The target is the ABM domain-containing protein from Acidimicrobiales; the sequence shown may be one domain of it.

Target sequence: MGFIQVLEIKTSNYGEFEALHEQWLAETTGTRTVVSERICRDRDQPDTYVVIVEFPSYEEAMKNNDLPATATIADGMAAIADQPPTFRNLDLIRTD

Starting antibody, VH and VL, each numbered sequentially along the chain as shown: VH: EVQLLESGGGVVQPGGSLRLSCAASGFKFSFEEMNWVRQAPGRGLEWVSAISNDGDNTYYADSVKGRFTISRDNSKNTLYLQMNSLRAEDTAVYYCAKDKPSMIPVANAKMFKYWGQGTLVTVSS VL: DIVMTQSPLSLPVTPGEPASISCRSSQSLRLNEDVTLLDWYLQKPGQSPQLLIYLASYRISGVPDRFSGSGSGTDFTLKISRVEAEDVGVYYCMQSFRNTATFGQGTRLEIK

Folding the sequences together gives this model.
Amino acid sequence: MGFIQVLEIKTSNYGEFEALHEQWLAETTGTRTVVSERICRDRDQPDTYVVIVEFPSYEEAMKNNDLPATATIADGMAAIADQPPTFRNLDLIRTD
Amino acid sequence: EVQLLESGGGVVQPGGSLRLSCAASGFKFSFEEMNWVRQAPGRGLEWVSAISNDGDNTYYADSVKGRFTISRDNSKNTLYLQMNSLRAEDTAVYYCAKDKPSMIPVANAKMFKYWGQGTLVTVSS
Amino acid sequence: DIVMTQSPLSLPVTPGEPASISCRSSQSLRLNEDVTLLDWYLQKPGQSPQLLIYLASYRISGVPDRFSGSGSGTDFTLKISRVEAEDVGVYYCMQSFRNTATFGQGTRLEIK
Repeated sequence: MGFIQVLEIKTSNYGEFEALHEQWLAETTGTRTVVSERICRDRDQPDTYVVIVEFPSYEEAMKNNDLPATATIADGMAAIADQPPTFRNLDLIRTD
Repeated sequence: EVQLLESGGGVVQPGGSLRLSCAASGFKFSFEEMNWVRQAPGRGLEWVSAISNDGDNTYYADSVKGRFTISRDNSKNTLYLQMNSLRAEDTAVYYCAKDKPSMIPVANAKMFKYWGQGTLVTVSS
Repeated sequence: DIVMTQSPLSLPVTPGEPASISCRSSQSLRLNEDVTLLDWYLQKPGQSPQLLIYLASYRISGVPDRFSGSGSGTDFTLKISRVEAEDVGVYYCMQSFRNTATFGQGTRLEIK
């Protein structure tokens, strides 16, 4: 059963968010469990970005969450966020 | 590096009061729930109190309700525990604690990865 | 009010042998089908507690794989496949089901 996480971050510092993300990709090559990732800008809310991440399962997402580099990006995101990021943890029940 | 440093412990008579402080650094304090946990000498761990990131929600163990007040000052990165009407059974080392960082937060999970060194409170006549 | 009961309270072990610690809650700690709000902590002599296992079965980064947690609902087990001298200390389970928390009484693991 696939697992989708939707993360929302409000920040005026997208450039720093992008740098943190590039570092995370480099440090987790071969170890991350992400199937796909989409980074979106909200059309209706200023300074608002939405990351949609797919994992093979909740258990695989938890393995990814426990990687040391993931703690680093979590701290970096907190440093640039205007408020605590929000998360939606979703079981994938259908794909067409 | 996350650091939590407790202070304000000491010796106090029954019925007295103390205020404990926990100085936090190395993380965005204003985004984090904070907790107090205590340990009586030679005894096990006891959770005491929690406070939400913005201070709007507080929770207490039954053993301390009405006597202890948790608070925080996010501008000073400091957690507090005001202890009134102290009793002998409140004698303990008091720790502040916080959750592990997570990109997959779980409601109600506490997962205390970070702890201070503790400060000793002794209530004796 | 959720009561957490550990057994045994004292656990002498010969180095290299397995150890098993039981924790039982007075009510289910299951938040949903996949999530159970049970942590395991180790307090080594003279140290603050350290988190070993969260959500019943997930090891924190840096914890050796000889430690494993299992169980759901009300009955939980921490296993150490081969005890080492550095594993000495007191082990606590903790529930966090309703914005509060309760620890078990602790299990003192000692080398005999």

Every structure and every outcome here is computed rather than measured, so whether any candidate really binds is unknown.

## Candidate 1: VH 31 and 102

The starting design is the first incumbent. In CDR-H1, VH Phe31 packs against target Ala78, Ala81, Gln83, Pro84 and Pro85, where a helix runs into a loop. In CDR-H3, VH Ser102 hydrogen-bonds to target Asn65. What happens with VH Phe31Tyr + VH Ser102His?

Prediction: the candidate ranks far lower, and the incumbent stays. Neither new side chain is placed with any confidence, so no new contacts can be read. One plausible inference is that Tyr brings a polar hydroxyl to a largely greasy patch, though His102 may share the blame.

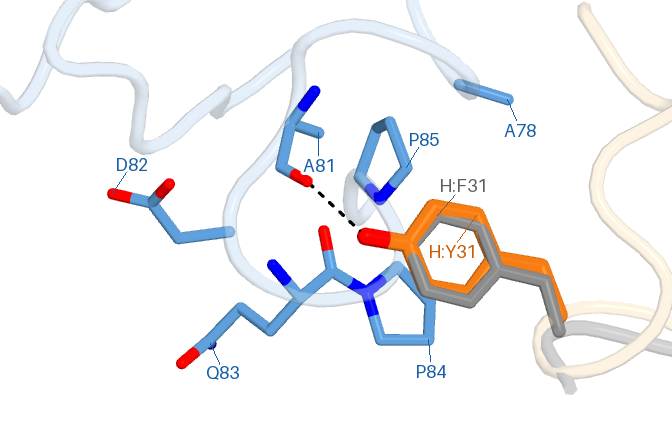
VH Phe31Tyr, with the old side chain in gray, the new one in orange and target residues including Ala78, Ala81, Pro84 and Pro85 in blue. Dashes in these pictures mark polar contacts in a single prediction; the text follows the consensus of the predictions, so the two can differ.

## Candidate 2: VH 53 and 104, VL 54

VH Asn53, in CDR-H2, only grazes target Pro84. VH Ile104, in CDR-H3, packs on target Ala61, Met62 and Asn65. VL Tyr54, a framework residue, packs on target Met62 and hydrogen-bonds to target Asp66. How does VH Asn53Pro + VH Ile104Phe + VL Tyr54Asn fare?

Prediction: it ranks lower, so the incumbent is kept. Phe104 reaches target Phe3 and Tyr58 as well as Ala61 and Met62, but no longer packs on Asn65. Pro53 has no lasting contact. Asn54 keeps only a light touch on Met62 and loses the bond to Asp66, although the backbone of VL Ser61 now hydrogen-bonds there. Losing the aromatic ring of Tyr54 probably costs something, but the three substitutions cannot be separated.

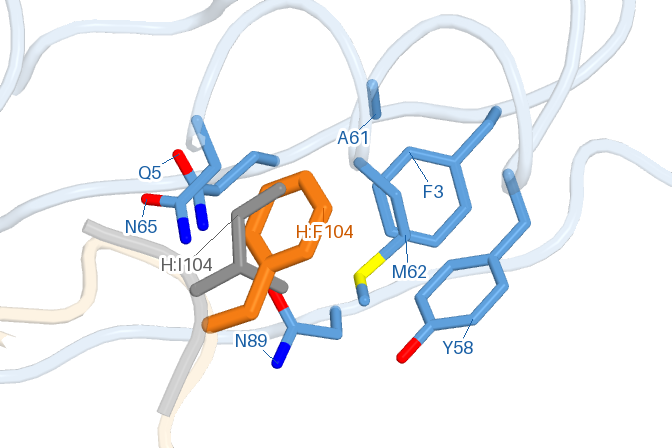
VH Ile104Phe beside target Phe3, Tyr58, Ala61, Met62 and Asn65.

## Candidate 3: VH 28 and 101, VL 61

VH Lys28, in CDR-H1, packs on target Ala78. VH Pro101, in CDR-H3, lightly touches target Ala71, and VL Ser61, in CDR-L2, lightly touches target Asp66. Does VH Lys28Arg + VH Pro101Lys + VL Ser61Asn change the picture?

Prediction: this candidate ranks higher and becomes the incumbent, carrying all three substitutions forward. The Arg28 side chain hydrogen-bonds to the backbone of target Ala78 and Ala81 while still packing on Ala78. Lys101 packs on target Ala74 and Asp75 and forms a salt bridge with Asp75. Asn61 touches Asp66 as lightly as Ser did. The likely gain is the pairing of a positive Lys with a negative Asp, perhaps helped by Arg28.

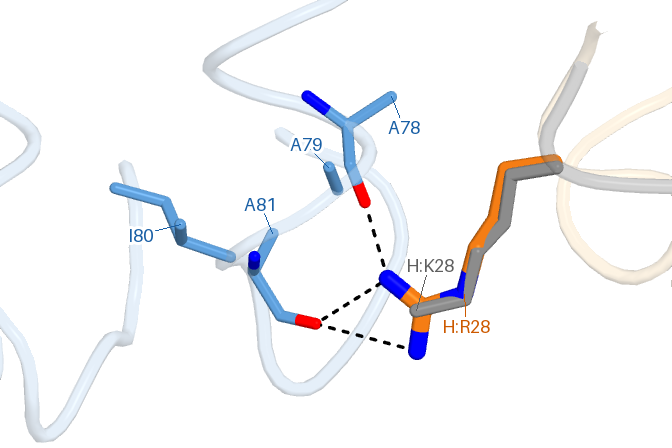
VH Lys28Arg near target Ala78, Ala79, Ile80 and Ala81.

## Candidate 4: VH 101 and 105

VH Lys101 now holds its salt bridge to target Asp75 and packs on Ala74 and Asp75. VH Pro105, also in CDR-H3, packs on target Phe87 and makes a backbone hydrogen bond to Asn89, both on a strand. What if VH Lys101His and VH Pro105Tyr arrive together?

Prediction: the pair ranks lower, leaving the incumbent in place. His101 still packs on Ala74 but gives up the salt bridge. Tyr105 retains both of Pro105's contacts. New hydrogen bonds appear from the Arg28 side chain to the backbone of target Ala79, and from the backbone of Ile104 to target Asn65. The lost charge pair is the likeliest cost, since His is mostly uncharged at neutral pH.

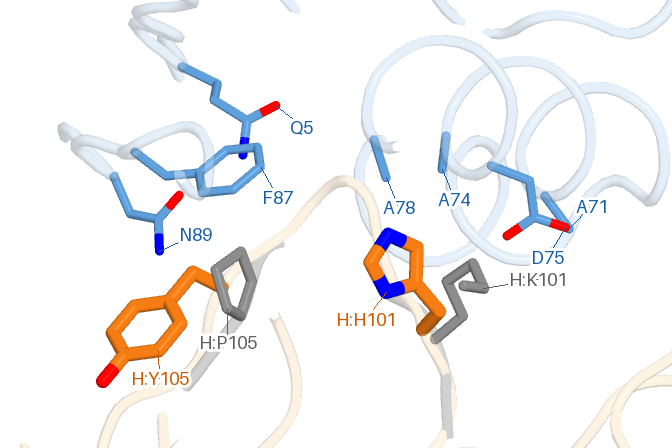
VH Lys101His + VH Pro105Tyr, with target Ala74, Asp75, Phe87 and Asn89 among the residues drawn.

## Candidate 5: VH 111, VL 98

Neither VH Met111, in CDR-H3, nor VL Arg98, in CDR-L3, has a steady contact with the target. Can VH Met111Glu + VL Arg98Gln matter from there?

Prediction: yes, the candidate ranks higher, and both substitutions join the incumbent. Yet neither new residue touches the target. Elsewhere, VH Lys100 loses its salt bridge to target Asp66, and VL Asp34 comes near the like-charged target Glu59. These contacts do not explain the gain.

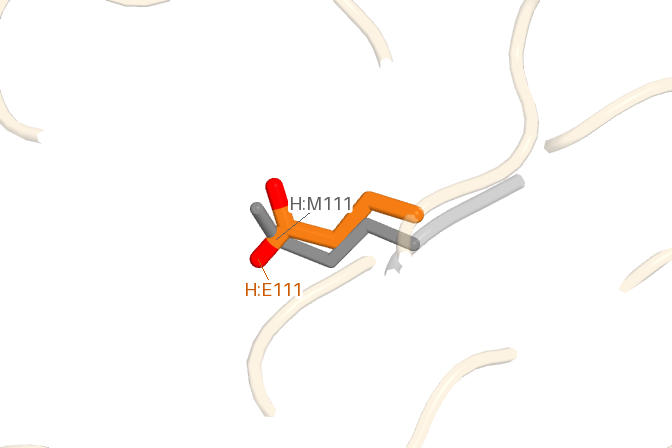
VH Met111Glu, with no target residue close enough to be drawn.

## Candidate 6: VH 28, VL 34 and 54

The side chain of VH Arg28 hydrogen-bonds to the backbone of target Ala78 and Ala81. VL Asp34, in CDR-L1, packs on target Tyr58 but sits near two like charges, target Glu59 and Asp91. VL Tyr54 packs on Met62 and bonds to Asp66. Consider VH Arg28Gln + VL Asp34Lys + VL Tyr54Phe: does reversing the charge at VL 34 pay?

Prediction: the combination ranks far lower and is dropped. Gln28 keeps the bond to Ala78's backbone but not the one to Ala81. Lys34 barely meets Asp91. Phe54 still packs on Met62, but without the hydroxyl it has no hydrogen bond to Asp66. VL Tyr58 gains packing on target Tyr58. Lost polar contacts may contribute, but easing the charge clash at VL 34 does not rescue the whole.

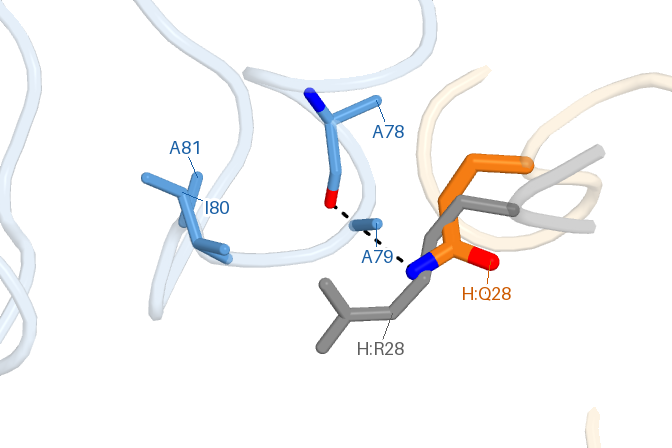
VH Arg28Gln near target Ala78, Ala79, Ile80 and Ala81.

## Candidate 7: VH 100, VL 58

VH Lys100, in CDR-H3, lightly touches target Asn65 and Asp66. VL Tyr58, in CDR-L2, packs on target Met62. Would the uncharged pair VH Lys100Ser + VL Tyr58Gln serve as well?

Prediction: it ranks far lower; the incumbent holds. Ser100 has no steady contact, and Gln58 gives up Met62 for a faint touch on Asp66. VH Lys101 loses its salt bridge to Asp75 while packing on Ala74, and Arg28 gains a bond to Ala79's backbone. A plausible reading is that Gln, lacking an aromatic ring, covers Met62 poorly, but the role of Ser100 stays open.

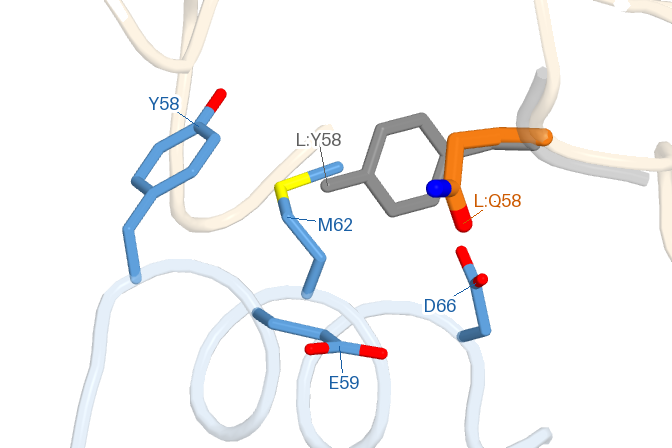
VL Tyr58Gln beside target Tyr58, Glu59, Met62 and Asp66.

## Candidate 8: VH 101 and 104, VL 58

VH Lys101 packs on target Asp75 and pairs with its charge; VH Ile104 packs on Ala61, Met62 and Asn65; VL Tyr58 packs on Met62. What comes of VH Lys101Pro + VH Ile104Phe + VL Tyr58Arg?

Prediction: far lower in rank, so nothing is carried forward. Arg58 does form salt bridges with target Glu59 and Asp66, bonds to Met62's backbone and packs on Met62. Phe104 packs on Phe3, Gln5, Ala61, Met62 and Asn65. Pro101, however, only brushes Ala71 and Asp75, and VL Tyr54 no longer packs on Met62. Arg28 gains Ala79's backbone, and VL Asp34 moves away from Asp91. Loss of the Lys101 charge pair is one likely cost; the bulk of Phe104 may be another.

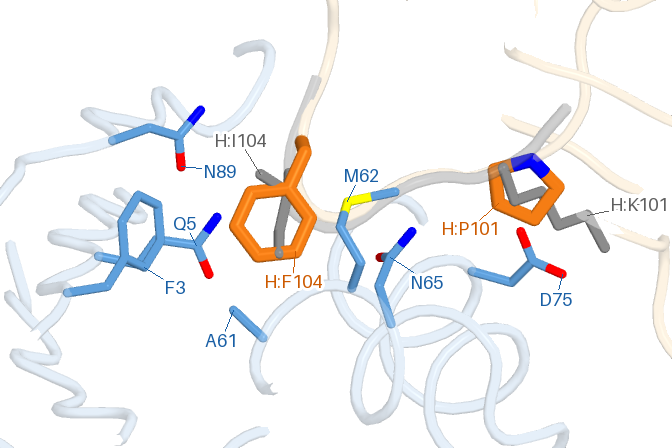
VH Ile104Phe + VH Lys101Pro, with target Phe3, Gln5, Met62, Asn65 and Asp75 among the residues drawn.

## Candidate 9: VH 31 and 105

VH Phe31 packs on target Ala78, Ala81, Gln83 and Pro84. VH Pro105 packs on Phe87, with its backbone bonded to Asn89. How much do these side chains matter when both are trimmed, as VH Phe31Ser + VH Pro105Ser?

Prediction: the doubly trimmed candidate ranks far lower, and the incumbent survives. The model gives no trustworthy placement for either Ser, so new contacts cannot be described. Ser is small and polar, probably a weak substitute for an aromatic ring on this greasy patch, but the result belongs to both substitutions.

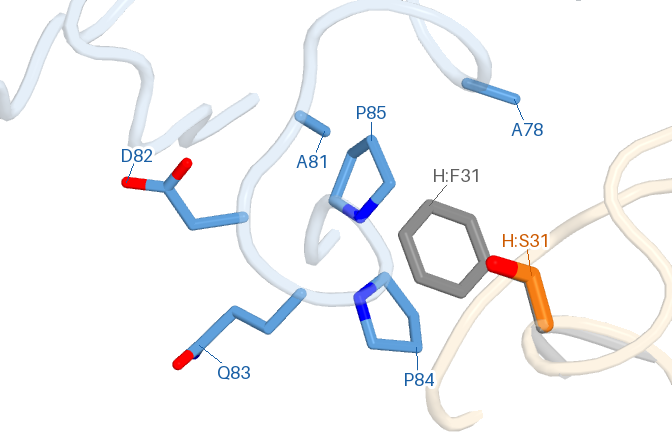
VH Phe31Ser, laid onto the earlier design's pose, near target Ala78, Ala81, Pro84 and Pro85.

## Candidate 10: VH 105, VL 58

The same Pro105 contacts, packing on Phe87 and a backbone bond to Asn89, are tested again alongside VL Tyr58, which packs on Met62. Is VH Pro105Arg + VL Tyr58Leu tolerated?

Prediction: it ranks lower, and the incumbent remains. Arg105 still packs on Phe87 with its backbone bonded to Asn89, and Leu58 still packs on Met62. With the listed contacts preserved, they do not account for the drop.

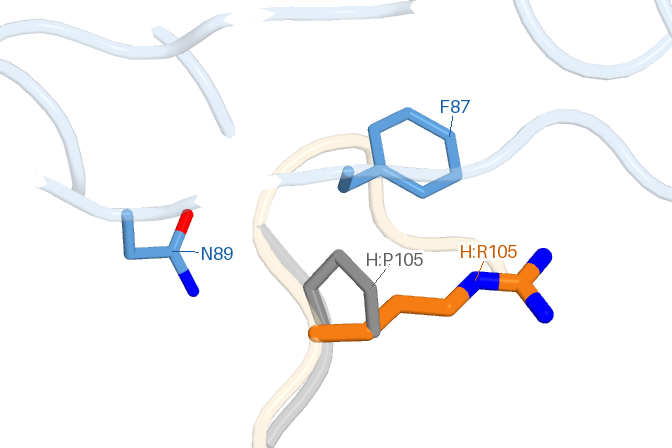
VH Pro105Arg beside target Phe87 and Asn89.

## Candidate 11: VH 28 and 102

The VH Arg28 side chain bonds to the backbone of Ala78 and Ala81, while VH Ser102 bonds to Asn65. Could larger side chains do these jobs, in VH Arg28Tyr + VH Ser102Lys?

Prediction: far lower, with the incumbent unchanged. Neither residue is confidently placed, leaving no contacts to compare. Tyr lacks Arg's charge and Lys is much bulkier than Ser; either difference could matter, and the pair does not say which.

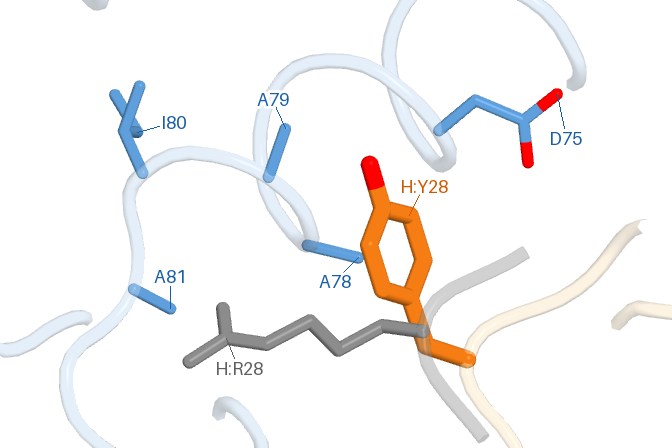
VH Arg28Tyr near target Asp75, Ala78, Ala79, Ile80 and Ala81.

## Candidate 12: VH 31 and 104, VL 54

Three packing residues change here. VH Phe31 covers Ala78, Ala81, Gln83 and Pro84; VH Ile104 covers Ala61, Met62 and Asn65; VL Tyr54 packs on Met62 and bonds to Asp66. Do the fairly close relatives VH Phe31Tyr + VH Ile104Val + VL Tyr54His keep the site together?

Prediction: the trio ranks far lower and is set aside. None of the three gets a dependable position. Val is smaller than Ile, and Tyr is more polar than Phe, so poorer greasy packing is a reasonable guess, with no way to apportion it.

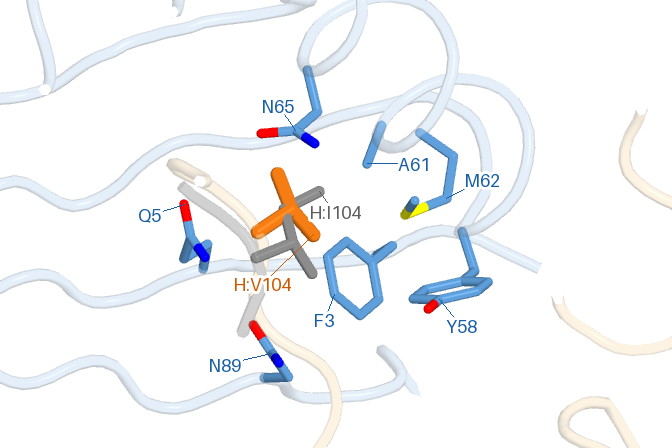
VH Ile104Val, with target Phe3, Tyr58, Ala61, Met62 and Asn65 among the residues drawn.

## Candidate 13: VH 34 and 99, VL 59

VH Met34, in CDR-H1, and VH Asp99, in CDR-H3, have no steady target contact. VL Arg59, in CDR-L2, lightly touches Asp66. Where does VH Met34Ile + VH Asp99Ala + VL Arg59Glu land?

Prediction: higher than the incumbent, which it replaces with all three substitutions. Ile34 and Ala99 still make no steady contact, and Glu59 touches Asp66 only lightly. The visible gains lie at unchanged residues: VH Lys100 regains its salt bridge to Asp66, Lys101 packs on Ala71, and Ile104 packs on Phe3. These may help, but the contacts do not show how the substitutions bring them about.

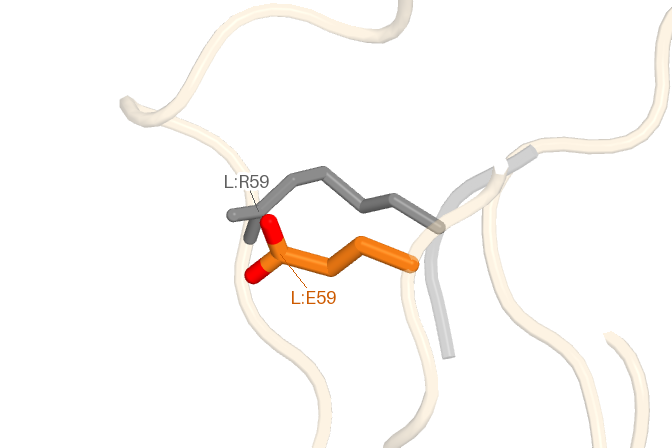
VL Arg59Glu, with no target residue close enough to be drawn.

## Candidate 14: VH 31, VL 54

VH Phe31 packs on Ala78, Ala81, Gln83, Pro84 and Pro85. VL Tyr54 packs on Met62 and bonds to Asp66. What does VH Phe31Pro + VL Tyr54Trp do?

Prediction: it ranks far lower, and the incumbent stands. Both new residues lack a reliable placement. Pro is greasy but not aromatic, which suggests that a ring like Phe's matters at VH 31; Trp54 may add its own cost.

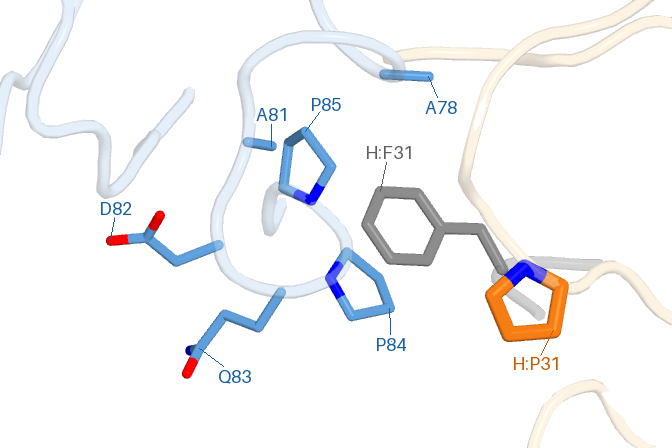
VH Phe31Pro, laid onto the earlier design's pose, near target Ala78, Ala81, Gln83 and Pro84.

## Candidate 15: VH 102, VL 58

VH Ser102 hydrogen-bonds to Asn65. VL Tyr58 packs on target Tyr58 and Met62, with the acidic Glu59 and Asp66 nearby. Is VH Ser102Asn + VL Tyr58Arg an improvement or a setback?

Prediction: the candidate ranks higher and takes over as incumbent, with both substitutions kept. Asn102 preserves the bond to Asn65. Arg58 forms salt bridges with Glu59 and Asp66 and still packs on Met62, though packing on target Tyr58 goes, as does Lys100's salt bridge to Asp66. Positive Arg facing two acids is the likely benefit, while Asn102's share is unknown.

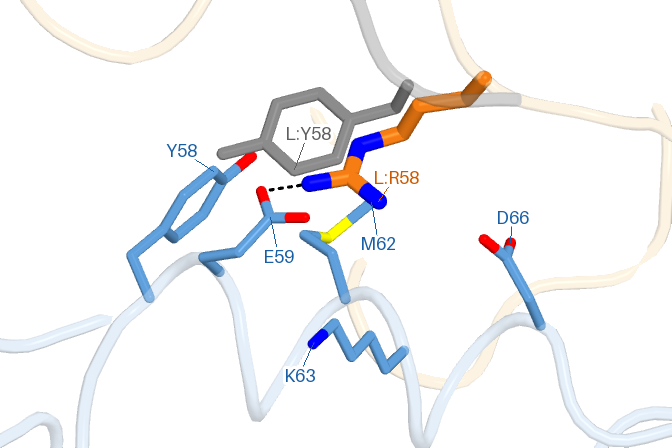
VL Tyr58Arg beside target Tyr58, Glu59, Met62, Lys63 and Asp66.

## Candidate 16: VH 102, 104 and 105

VH Asn102 bonds to Asn65. VH Ile104 packs on Ala61, Met62 and Asn65, and its backbone bonds to Asn65. VH Pro105 packs on Phe87, its backbone bonded to Asn89. Can CDR-H3 absorb VH Asn102Val + VH Ile104Gln + VH Pro105Ala?

Prediction: this set ranks far lower and goes no further. Val102 loses the bond and only skims Ala74. Gln104 swaps its old contacts for packing on Gln5 and a bond to Asn64. Ala105 keeps both of Pro105's contacts, and Lys101 stops packing on Ala71. The probable cost is a polarity mismatch: greasy Val where a bond was made, polar Gln where greasy packing was.

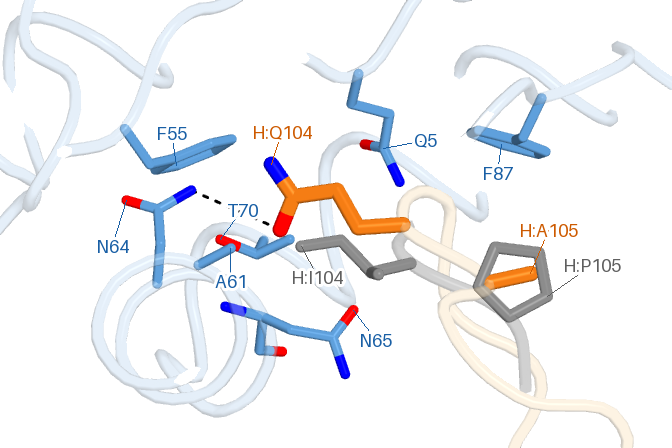
VH Ile104Gln + VH Pro105Ala, with target Gln5, Ala61, Asn64, Asn65 and Phe87 among the residues drawn.

## Candidate 17: VH 31 and 102, VL 55

VH Phe31 packs across Ala78, Ala81, Gln83, Pro84 and Pro85; VH Asn102 bonds to Asn65; VL Leu55, in CDR-L2, lightly touches Tyr58 and Met62. What follows from VH Phe31Ser + VH Asn102His + VL Leu55Glu?

Prediction: far lower again, and the incumbent persists. No new side chain is positioned with confidence. Losing the aromatic ring at VH 31 is a likely contributor, but the other two substitutions cannot be cleared.

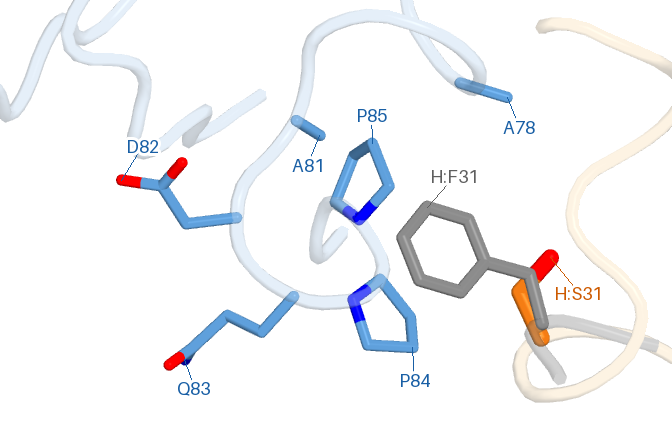
VH Phe31Ser near target Ala78, Ala81, Gln83, Pro84 and Pro85.

## Candidate 18: VH 102, 105 and 106

VH Asn102 bonds to Asn65, VH Pro105 packs on Phe87 with its backbone bonded to Asn89, and VH Val106 lightly touches target Tyr58. How does VH Asn102Asp + VH Pro105Tyr + VH Val106Ile compare?

Prediction: it ranks far lower, so the incumbent is retained. Asp102 keeps the bond to Asn65. Tyr105 keeps the backbone bond but loses Phe87, and Ile106 lightly touches Met62 instead. Phe31 no longer packs on Pro85; Lys101 trades packing on Ala71 and Asp75 for Ala74; Arg28 gains Ala79's backbone. Weaker greasy contact may explain part of the drop.

## The overall best

Candidate 15 is the overall best, and it ranks far higher than the starting design by prediction. From the start it carries VH Lys28Arg + Met34Ile + Asp99Ala + Pro101Lys + Ser102Asn + Met111Glu and VL Tyr58Arg + Arg59Glu + Ser61Asn + Arg98Gln.

Final sequences, VH and VL: VH: EVQLLESGGGVVQPGGSLRLSCAASGFRFSFEEINWVRQAPGRGLEWVSAISNDGDNTYYADSVKGRFTISRDNSKNTLYLQMNSLRAEDTAVYYCAKAKKNMIPVANAKEFKYWGQGTLVTVSS VL: DIVMTQSPLSLPVTPGEPASISCRSSQSLRLNEDVTLLDWYLQKPGQSPQLLIYLASREINGVPDRFSGSGSGTDFTLKISRVEAEDVGVYYCMQSFQNTATFGQGTRLEIK

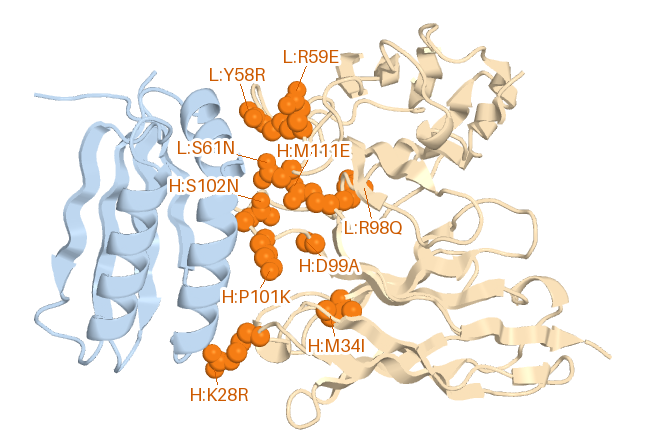
The whole final complex, with the target in pale blue, the binder in pale orange and the side chains that differ from the start as orange spheres.

## What this target wants from a binder

The predictions favor an aromatic, greasy side chain at VH 31, against target Ala78, Ala81 and Pro84. Tyr, Ser and Pro all accompany large drops there, though never alone. Beside it, Arg is favored at VH 28, where its side chain reaches the backbone of Ala78 and Ala81; Gln and Tyr appear only in candidates that fall.

In CDR-H3, a positive Lys at VH 101 suits acidic Asp75, while His and Pro lose that pairing. At VH 102, the small polar Ser and Asn both work with Asn65. His, Lys and Val coincide with large drops, and so does Asp despite keeping the bond. Ile is favored at VH 104, against Ala61 and Met62, over Phe, Val or Gln. Pro is favored at VH 105, although several replacements keep its contacts, so the reason is unclear.

On VL, Tyr54 offers both packing on Met62 and a bond to Asp66, and none of its replacements appears in a candidate that rises. Arg at VL 58 can pair with Glu59 and Asp66; it rises in one combination and falls in another that also removes Lys101 and Ile104, so its value seems to depend on those partners.

What to avoid, then, is polar or undersized residues on the greasy patches, and giving up positive charge opposite the target's acids. Two cautions remain: nearly every lesson comes from combined substitutions, and some gains arise from residues that never touch the target.